Designing a nanobody against ribosomal protein uL18

The target is uL18, a protein of the large ribosomal subunit. The site spans parts of its helices, strands and connecting loops.

Target sequence: MGQKDNAARRQKIKLRSKVRSQGTAERPRLCVFRSVSEIYAQLIDDVNGATLLAVSSMAKENKELKGTKTEVSYTIGKQIGEKARAQGIEQVIFDRNGFRYHGRVKALADGAREAGLVF

Starting nanobody: QVQLVESGGALVQPGGSLRLSCAASGFIFGISTMRWYRQAPGKEREWVAAITIEWGGTTYEDSVKGRFTISRDDARNTVYLQMNSLKPEDTAVYYCAALVDDDDEDSRYATGSLHWGQGTQVTVSS

Structure prediction before any mutation:
């Protein structure tokens, strides 16, 4: 069990992800956060310091979601992608926030891409 | 090397149907997101439909919803676009595209690249 190593790896990834990857209103940052049981995604305009959209597995509209945590994550990704597209947002910067790009995080990304986002 | 080969474009009458095919190679098809785009003369290329192969989920641009269906044949690494009730406004070069993930697992940002086929001409005219 490499939980200590995972935290260090996550911190290292954050430090190495430097360069001008700030979200804008036209190409916002899709930031993912997950806990043991839940997943949350935000579209962030870093230039203006604003959260444009957010979707959470804990939200009331998502209480009825069925399936594995990975299937729920895919649905959350599709939801934020559909909302973004309805606001005319097509391109985003996908920020996995130091989490590994597999499992629930990748499922969320797949859903967002299916809904029309490009990253 | 990613390769996408579209086929099936033709001249059809309004109200007709047509099925486009896109044979894919050079990437892991089963975890990819496949898309159809189109470009009418003098217009910018626009997204039409998408399918996420792993999940089987599909999404469509509003103007084609109910008339176009995206599907796949996993054994042949092929996606299809079934186009029904075709209108003159559907006249365009249709492009298959694949959104293929960057293999840098250590990057904080997940990035992919759109890879394009050569296109197939669909003309809807009387």
């Amino acid at each position: 069990m490499g939980q200590k190593d995972n935290a260090a790896r996550r911190q290292k990834i954050k430090l190495r992800s430097k360069v001008r990857s700030q979200g804008t209103a036209e190409r916002p940052r899709l930031c993912v956060f997950r806990s043991v049981s839940e997943i949350y995604a935000q579209l962030i305009d870093d230039v203006n310091g604003a959260t444009l959209l957010a979707v959470s597995s804990m939200a009331k509209e998502n209480k009825e979601l069925k399936g594995t945590k990975t299937e729920v994550s895919y649905t959350i990704g599709k939801q934020i992608g559909e909302k973004a597209r309805a606001q005319g947002i097509e391109q985003v910067i996908f920020d996995r926030n130091g989490f590994r790009y597999h499992g629930r995080v990748k499922a969320l990304a797949d859903g967002a891409r299916e809904a029309g986002l490009v990253f | 090397q990613v390769q996408l080969v579209e086929s099936g474009g033709a001249l059809v009458q309004p109200g007709g149907s047509l099925r486009l095919s896109c044979a894919a190679s050079g990437f892991i098809f089963g975890i990819s997101t496949m898309r159809w785009y189109r470009q009418a003369p003098g217009k910018e290329r626009e997204w039409v439909a998408a399918i996420t192969i792993e999940w089987g989920g599909t999404t469509y641009e509003d103007s084609v919803k109910g008339r176009f269906t995206i599907s796949r044949d996993d054994a042949r690494n092929t996606v299809y676009l079934q186009m029904n009730s075709l209108k003159p406004e559907d006249t365009a070069v249709y492009y298959c595209a694949a959104l293929v993930d960057d293999d840098d697992e250590d990057s904080r940002y997940a990035t992919g690249s759109l890879h394009w086929g050569q296109g197939t001409q669909v003309t809807v005219s009387s």

All structures and binding effects here come from computation rather than measurement. Residues are numbered sequentially along each chain, not by an antibody scheme. Each variant is made from the best design so far, called the parent, and compared with it.

Is there any binding penalty from D101L, in CDR3? None; it is a predicted bonus. Binder Asp101 lies against target Tyr101 and forms a salt bridge with target Arg113. Leucine gives up the bridge but stays against the ring, which may suit a nonpolar neighbour. Binder Ile31 also gains a contact with target Lys106, and binder Glu54 a salt bridge to it, while some packing on target Phe94 and Ala115 is lost. This variant becomes the parent.

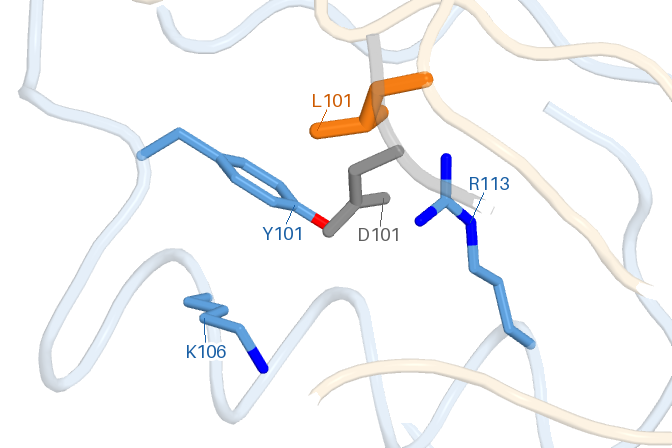
D101L, with the old side chain gray, the new one orange, and target Tyr101, Lys106 and Arg113 blue. In every panel, a dashed line is a polar contact in that particular model; some don't hold up in repeat predictions, and the text doesn't count them.

Would you expect W55F, in CDR2, to destabilise the complex? Yes, the modelled complex is less stable. Binder Trp55 rests against target Thr70, Glu71, Tyr74, Ala107 and Asp110, hydrogen-bonding to the last. Phenylalanine is smaller and cannot donate that bond, which may be why the variant has no reliable pose.

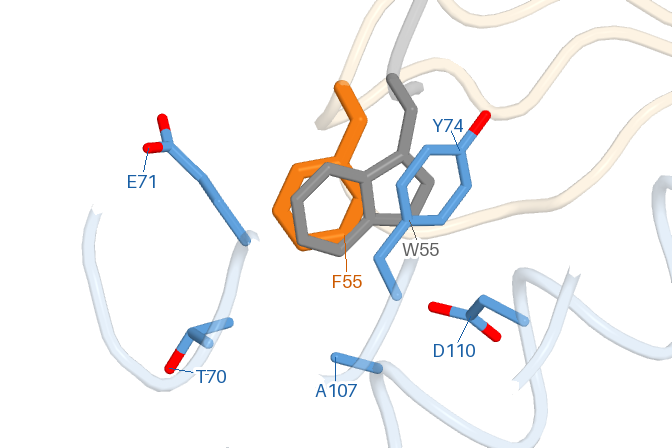
W55F among target Thr70, Glu71, Tyr74, Ala107 and Asp110.

Is binding lost with A110T, in CDR3? No, it is predicted to be preserved. Both residues pair backbone to backbone with target Phe94 and touch target Phe94 and Tyr101. Threonine adds packing and a hydrogen bond to target Arg96 without evident benefit, so the parent keeps alanine.

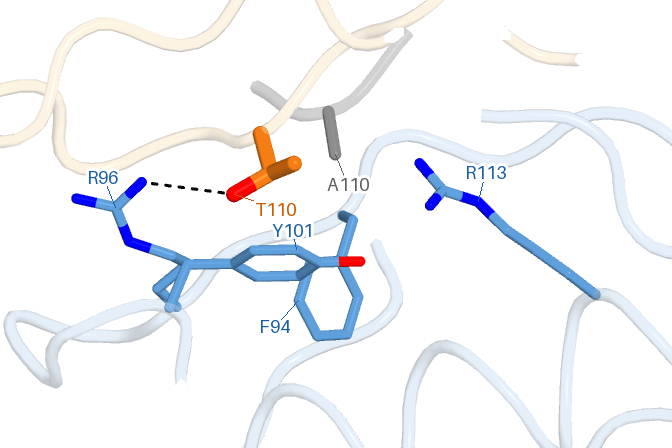
A110T beside target Phe94, Arg96, Tyr101 and Arg113.

What is your verdict on Y109D, in CDR3: tighter, looser or the same? Far looser, by prediction. Binder Tyr109 contacts target Ser17, Arg20, Ser21, Ile93 and Asp95 and hydrogen-bonds to both serines' backbones. The variant cannot be placed with confidence. Aspartate probably leaves the ring's space unfilled while bringing a like charge near target Asp95.

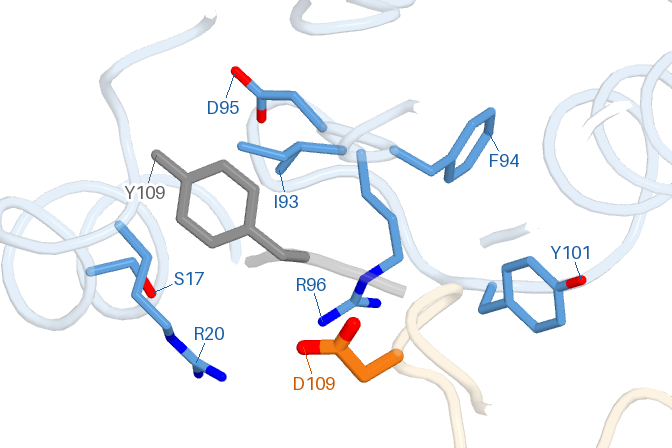
Y109D laid onto the parent's pose, near target Ser17, Arg20, Ile93 and Asp95.

Does T33D, in CDR1, leave binding better or worse than the parent's? Much worse, as computed. Binder Thr33 sits against target Arg113, so a salt bridge might seem within reach, yet no dependable pose emerges. Repulsion from nearby target Asp110 and Glu114 may outweigh the attraction.

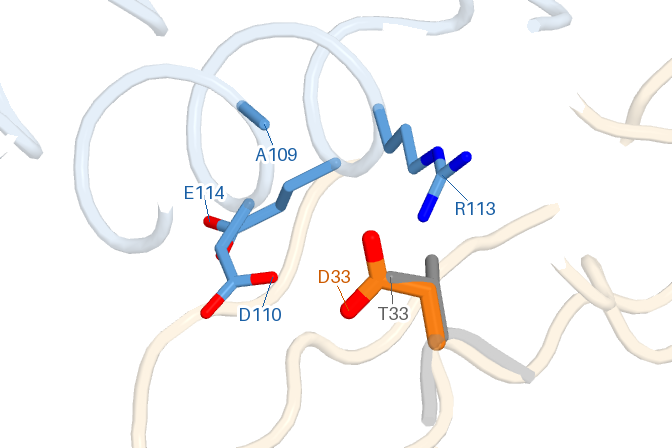
T33D laid onto the parent's pose, near target Asp110, Arg113 and Glu114.

Should R108W, in CDR3, go into affinity maturation? No; it is predicted to undermine binding. Binder Arg108 forms a salt bridge with target Asp95. Tryptophan substitutes a hydrogen bond, keeps the backbone pairing with target Arg96, and trades contact with target Ser17 for Asn97 and Gly98. Binder Ile31 also leaves target Lys106. The bulky ring may fit this stretch less well.

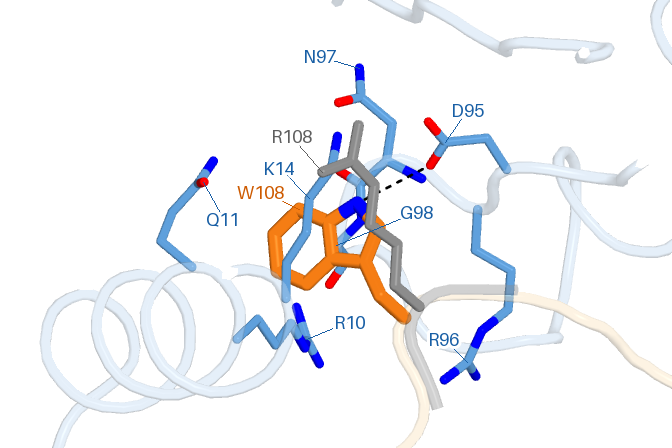
R108W near target Lys14, Asp95, Arg96, Asn97 and Gly98.

Does F29S, in CDR1, carry a binding penalty? No, it brings a computed gain. Neither residue touches the target steadily, so the effect is presumably indirect, perhaps through loop shape. Binder Trp47 gains contact with target Ala115 and Gly116, and binder Thr59 with target Ala115, while binder Ile31 and Leu101 lose touch with target Lys106 and Tyr101, respectively. The edit is carried forward.

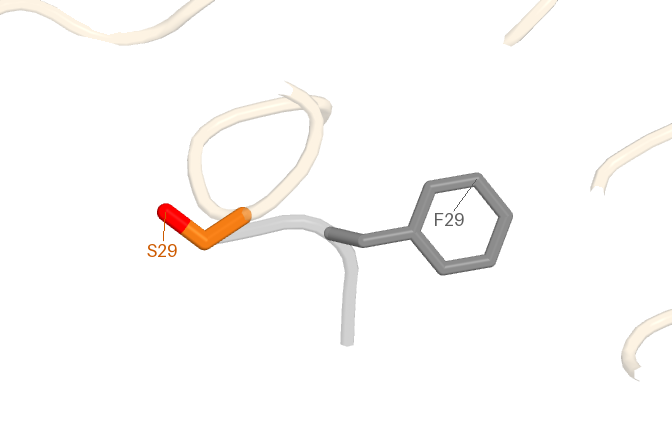
F29S, with no target residue close enough to draw.

Would you expect G57H, in CDR2, to destabilise the complex? Yes, and the predicted loss is large. Binder Gly57 only grazes target Tyr74 and Glu114, and with histidine the pose is uncertain. There may be no room for a side chain, or the loop may need a backbone shape that favors glycine.

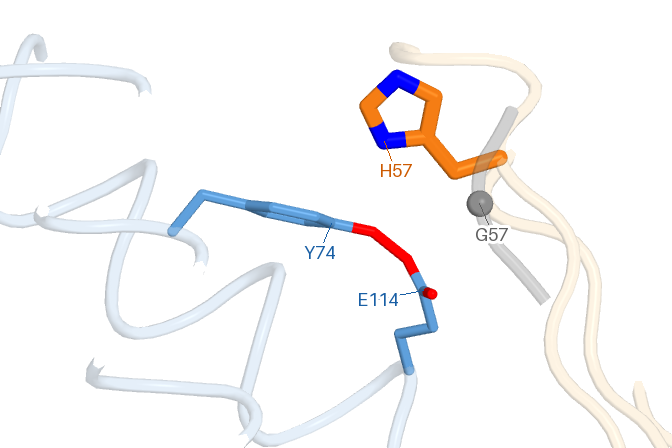
G57H beside target Tyr74 and Glu114.

Is binding lost with T59V, in CDR2? Yes, modelled binding declines steeply. Binder Thr59 touches target Lys78, Glu114 and Ala115 and hydrogen-bonds to that glutamate's backbone. Valine yields no trustworthy pose. Since it has nearly the same shape, the missing hydroxyl is the likely cause.

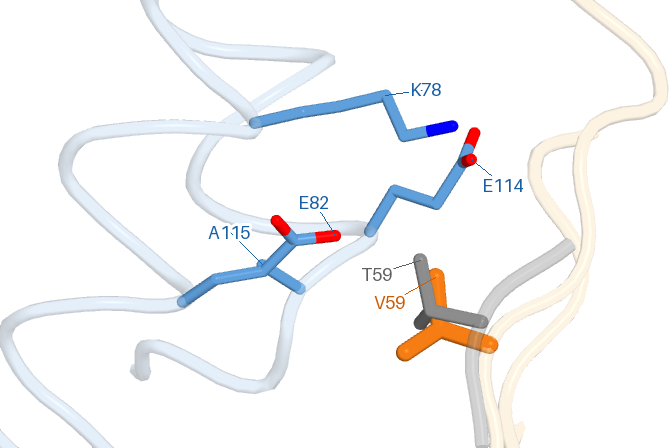
T59V near target Lys78, Glu82, Glu114 and Ala115.

Is binding tighter, looser or the same with T52N, in CDR2? Tighter, the prediction says. Binder Thr52 hydrogen-bonds to target Glu114. Asparagine still lies against that glutamate but bonds to the backbone of target Asp110 instead, and binder Ala50 loses contact with target Glu114. The longer side chain may reach a better-placed partner. This variant becomes the parent.

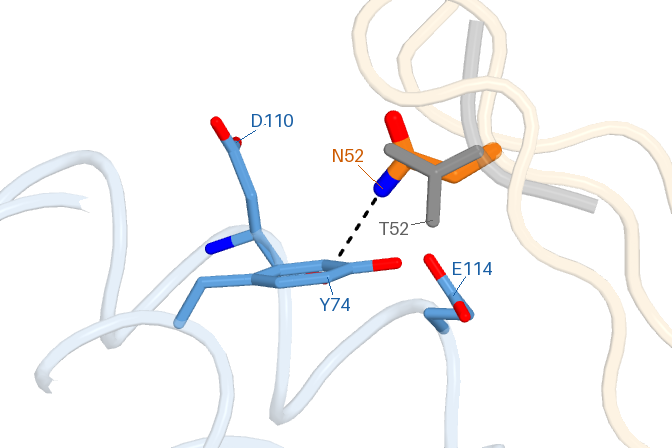
T52N beside target Tyr74, Asp110 and Glu114.

Does G57L leave the nanobody binding better or worse than the parent? Far worse, by prediction. Glycine's faint contact with target Tyr74 and Glu114 gives way to an unsettled pose. Leucine and histidine differ chemically but fare alike, which suggests a constraint of space or backbone shape.

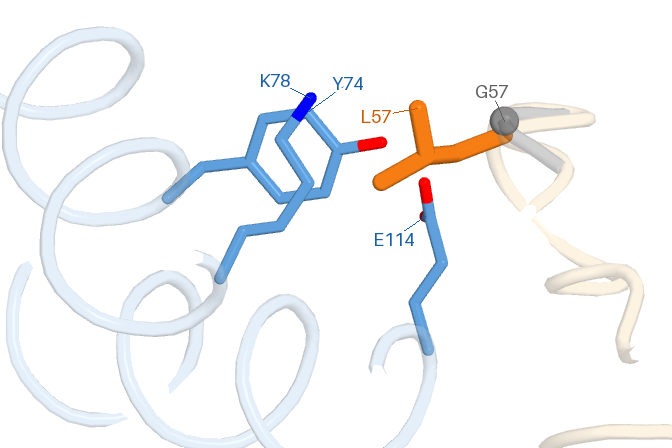
G57L laid onto the parent's pose, near target Tyr74, Lys78 and Glu114.

Does L114F, in CDR3, belong in affinity maturation? No; it is expected to weaken binding greatly. Binder Leu114 makes a hydrophobic contact with target Val118, and the variant finds no convincing placement. Phenylalanine is also hydrophobic, so its larger, flatter shape is probably the difficulty.

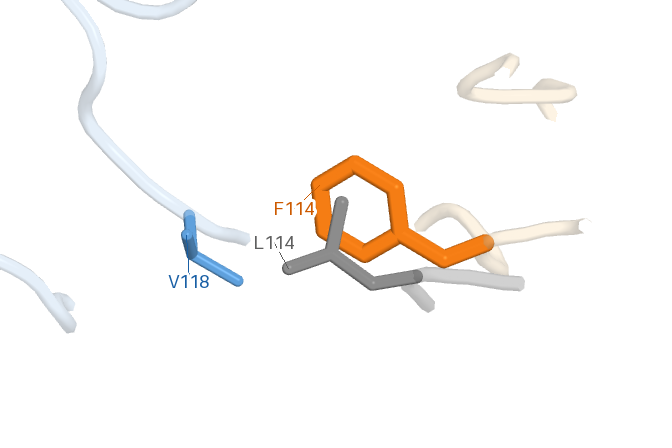
L114F beside target Val118.

Any binding penalty from D104E, in CDR3? None is predicted, and no bonus either. Neither side chain makes a lasting target contact, and the charge is unchanged. The parent keeps aspartate.

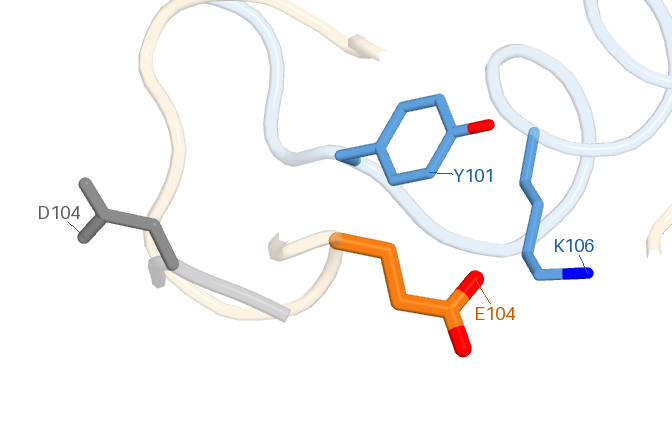
D104E with the parent laid onto the new pose, near target Tyr101 and Lys106.

Would you expect R108Y to destabilise the complex? No, computed stability stays about the same. Binder Arg108 here has its salt bridge to target Asp95, backbone pairing with target Arg96 and a hydrogen bond to target Asn97, whereas tyrosine merely brushes target Arg96. Removing a like charge near target Arg29 may compensate, but tryptophan is also neutral, so the contacts do not explain why the two rings differ. Arginine stays.

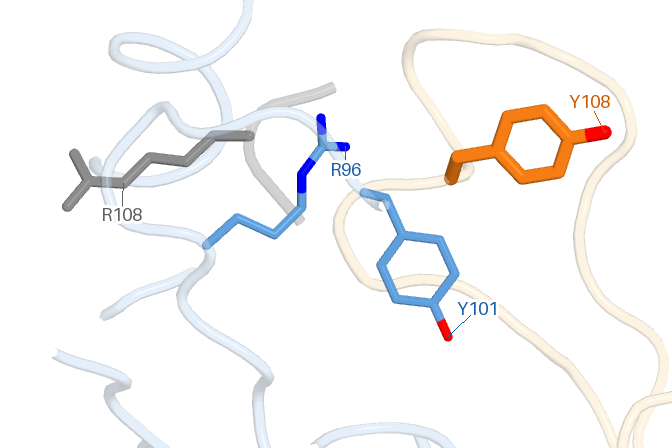
R108Y with the parent laid onto the new pose, near target Arg96 and Tyr101.

Is binding lost with R35L, in CDR1? Yes, predicted binding falls sharply. Binder Arg35 hydrogen-bonds to the backbones of target Arg113, Gly116 and Leu117, while the shorter, nonpolar leucine holds no steady contact. Binder Thr33 and Leu101 also come away from target Arg113, and binder Tyr109 loses its bond to target Ser21, suggesting that the arginine anchors the wider interface.

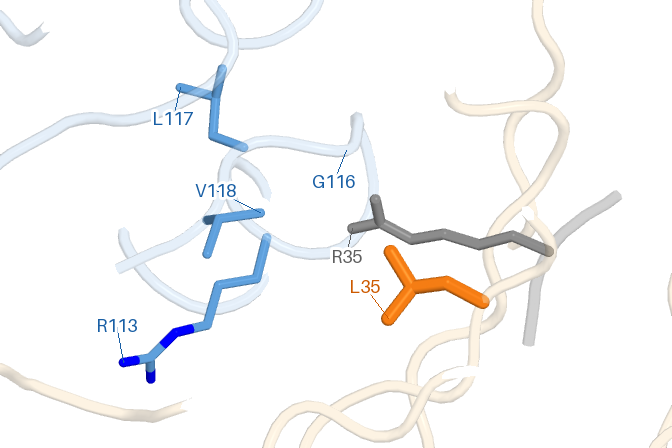
R35L near target Arg113, Gly116, Leu117 and Val118.

The best design carries D101L, F29S and T52N. It is predicted to bind far better than the start, with a confidently modelled interface.

Final nanobody: QVQLVESGGALVQPGGSLRLSCAASGFISGISTMRWYRQAPGKEREWVAAINIEWGGTTYEDSVKGRFTISRDDARNTVYLQMNSLKPEDTAVYYCAALVLDDDEDSRYATGSLHWGQGTQVTVSS

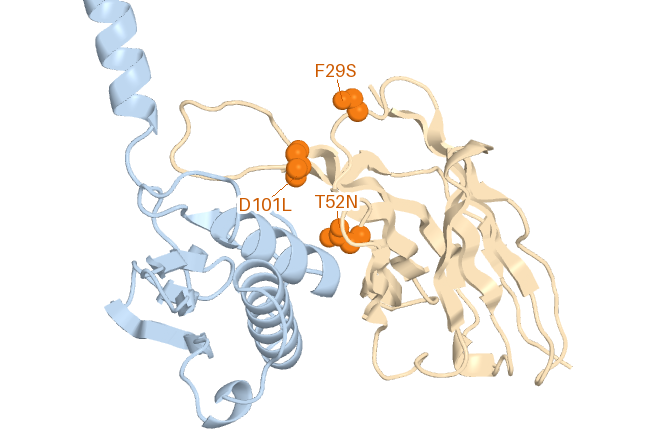
The final complex, with the target pale blue, the binder pale orange and the changed side chains as orange spheres.

The predictions favor a binder that hydrogen-bonds to the target's backbone, using binder Arg35, Asn52 and Thr59 along the stretch from target Asp110 to Leu117. They also favor aromatic hydrogen-bond donors at binder Trp55 and Tyr109, and binder Leu114 against target Val118. Leucine is preferred to aspartate at binder position 101, and serine to phenylalanine at 29.

Binder positions 104 and 110 tolerate the modest edits tried, and 108 accepts tyrosine but not tryptophan, so its salt bridge appears dispensable. The predictions argue against aspartate at binder positions 33 or 109, added bulk at 57 or 114, and removing the hydrogen-bond donors at 35, 55 or 59.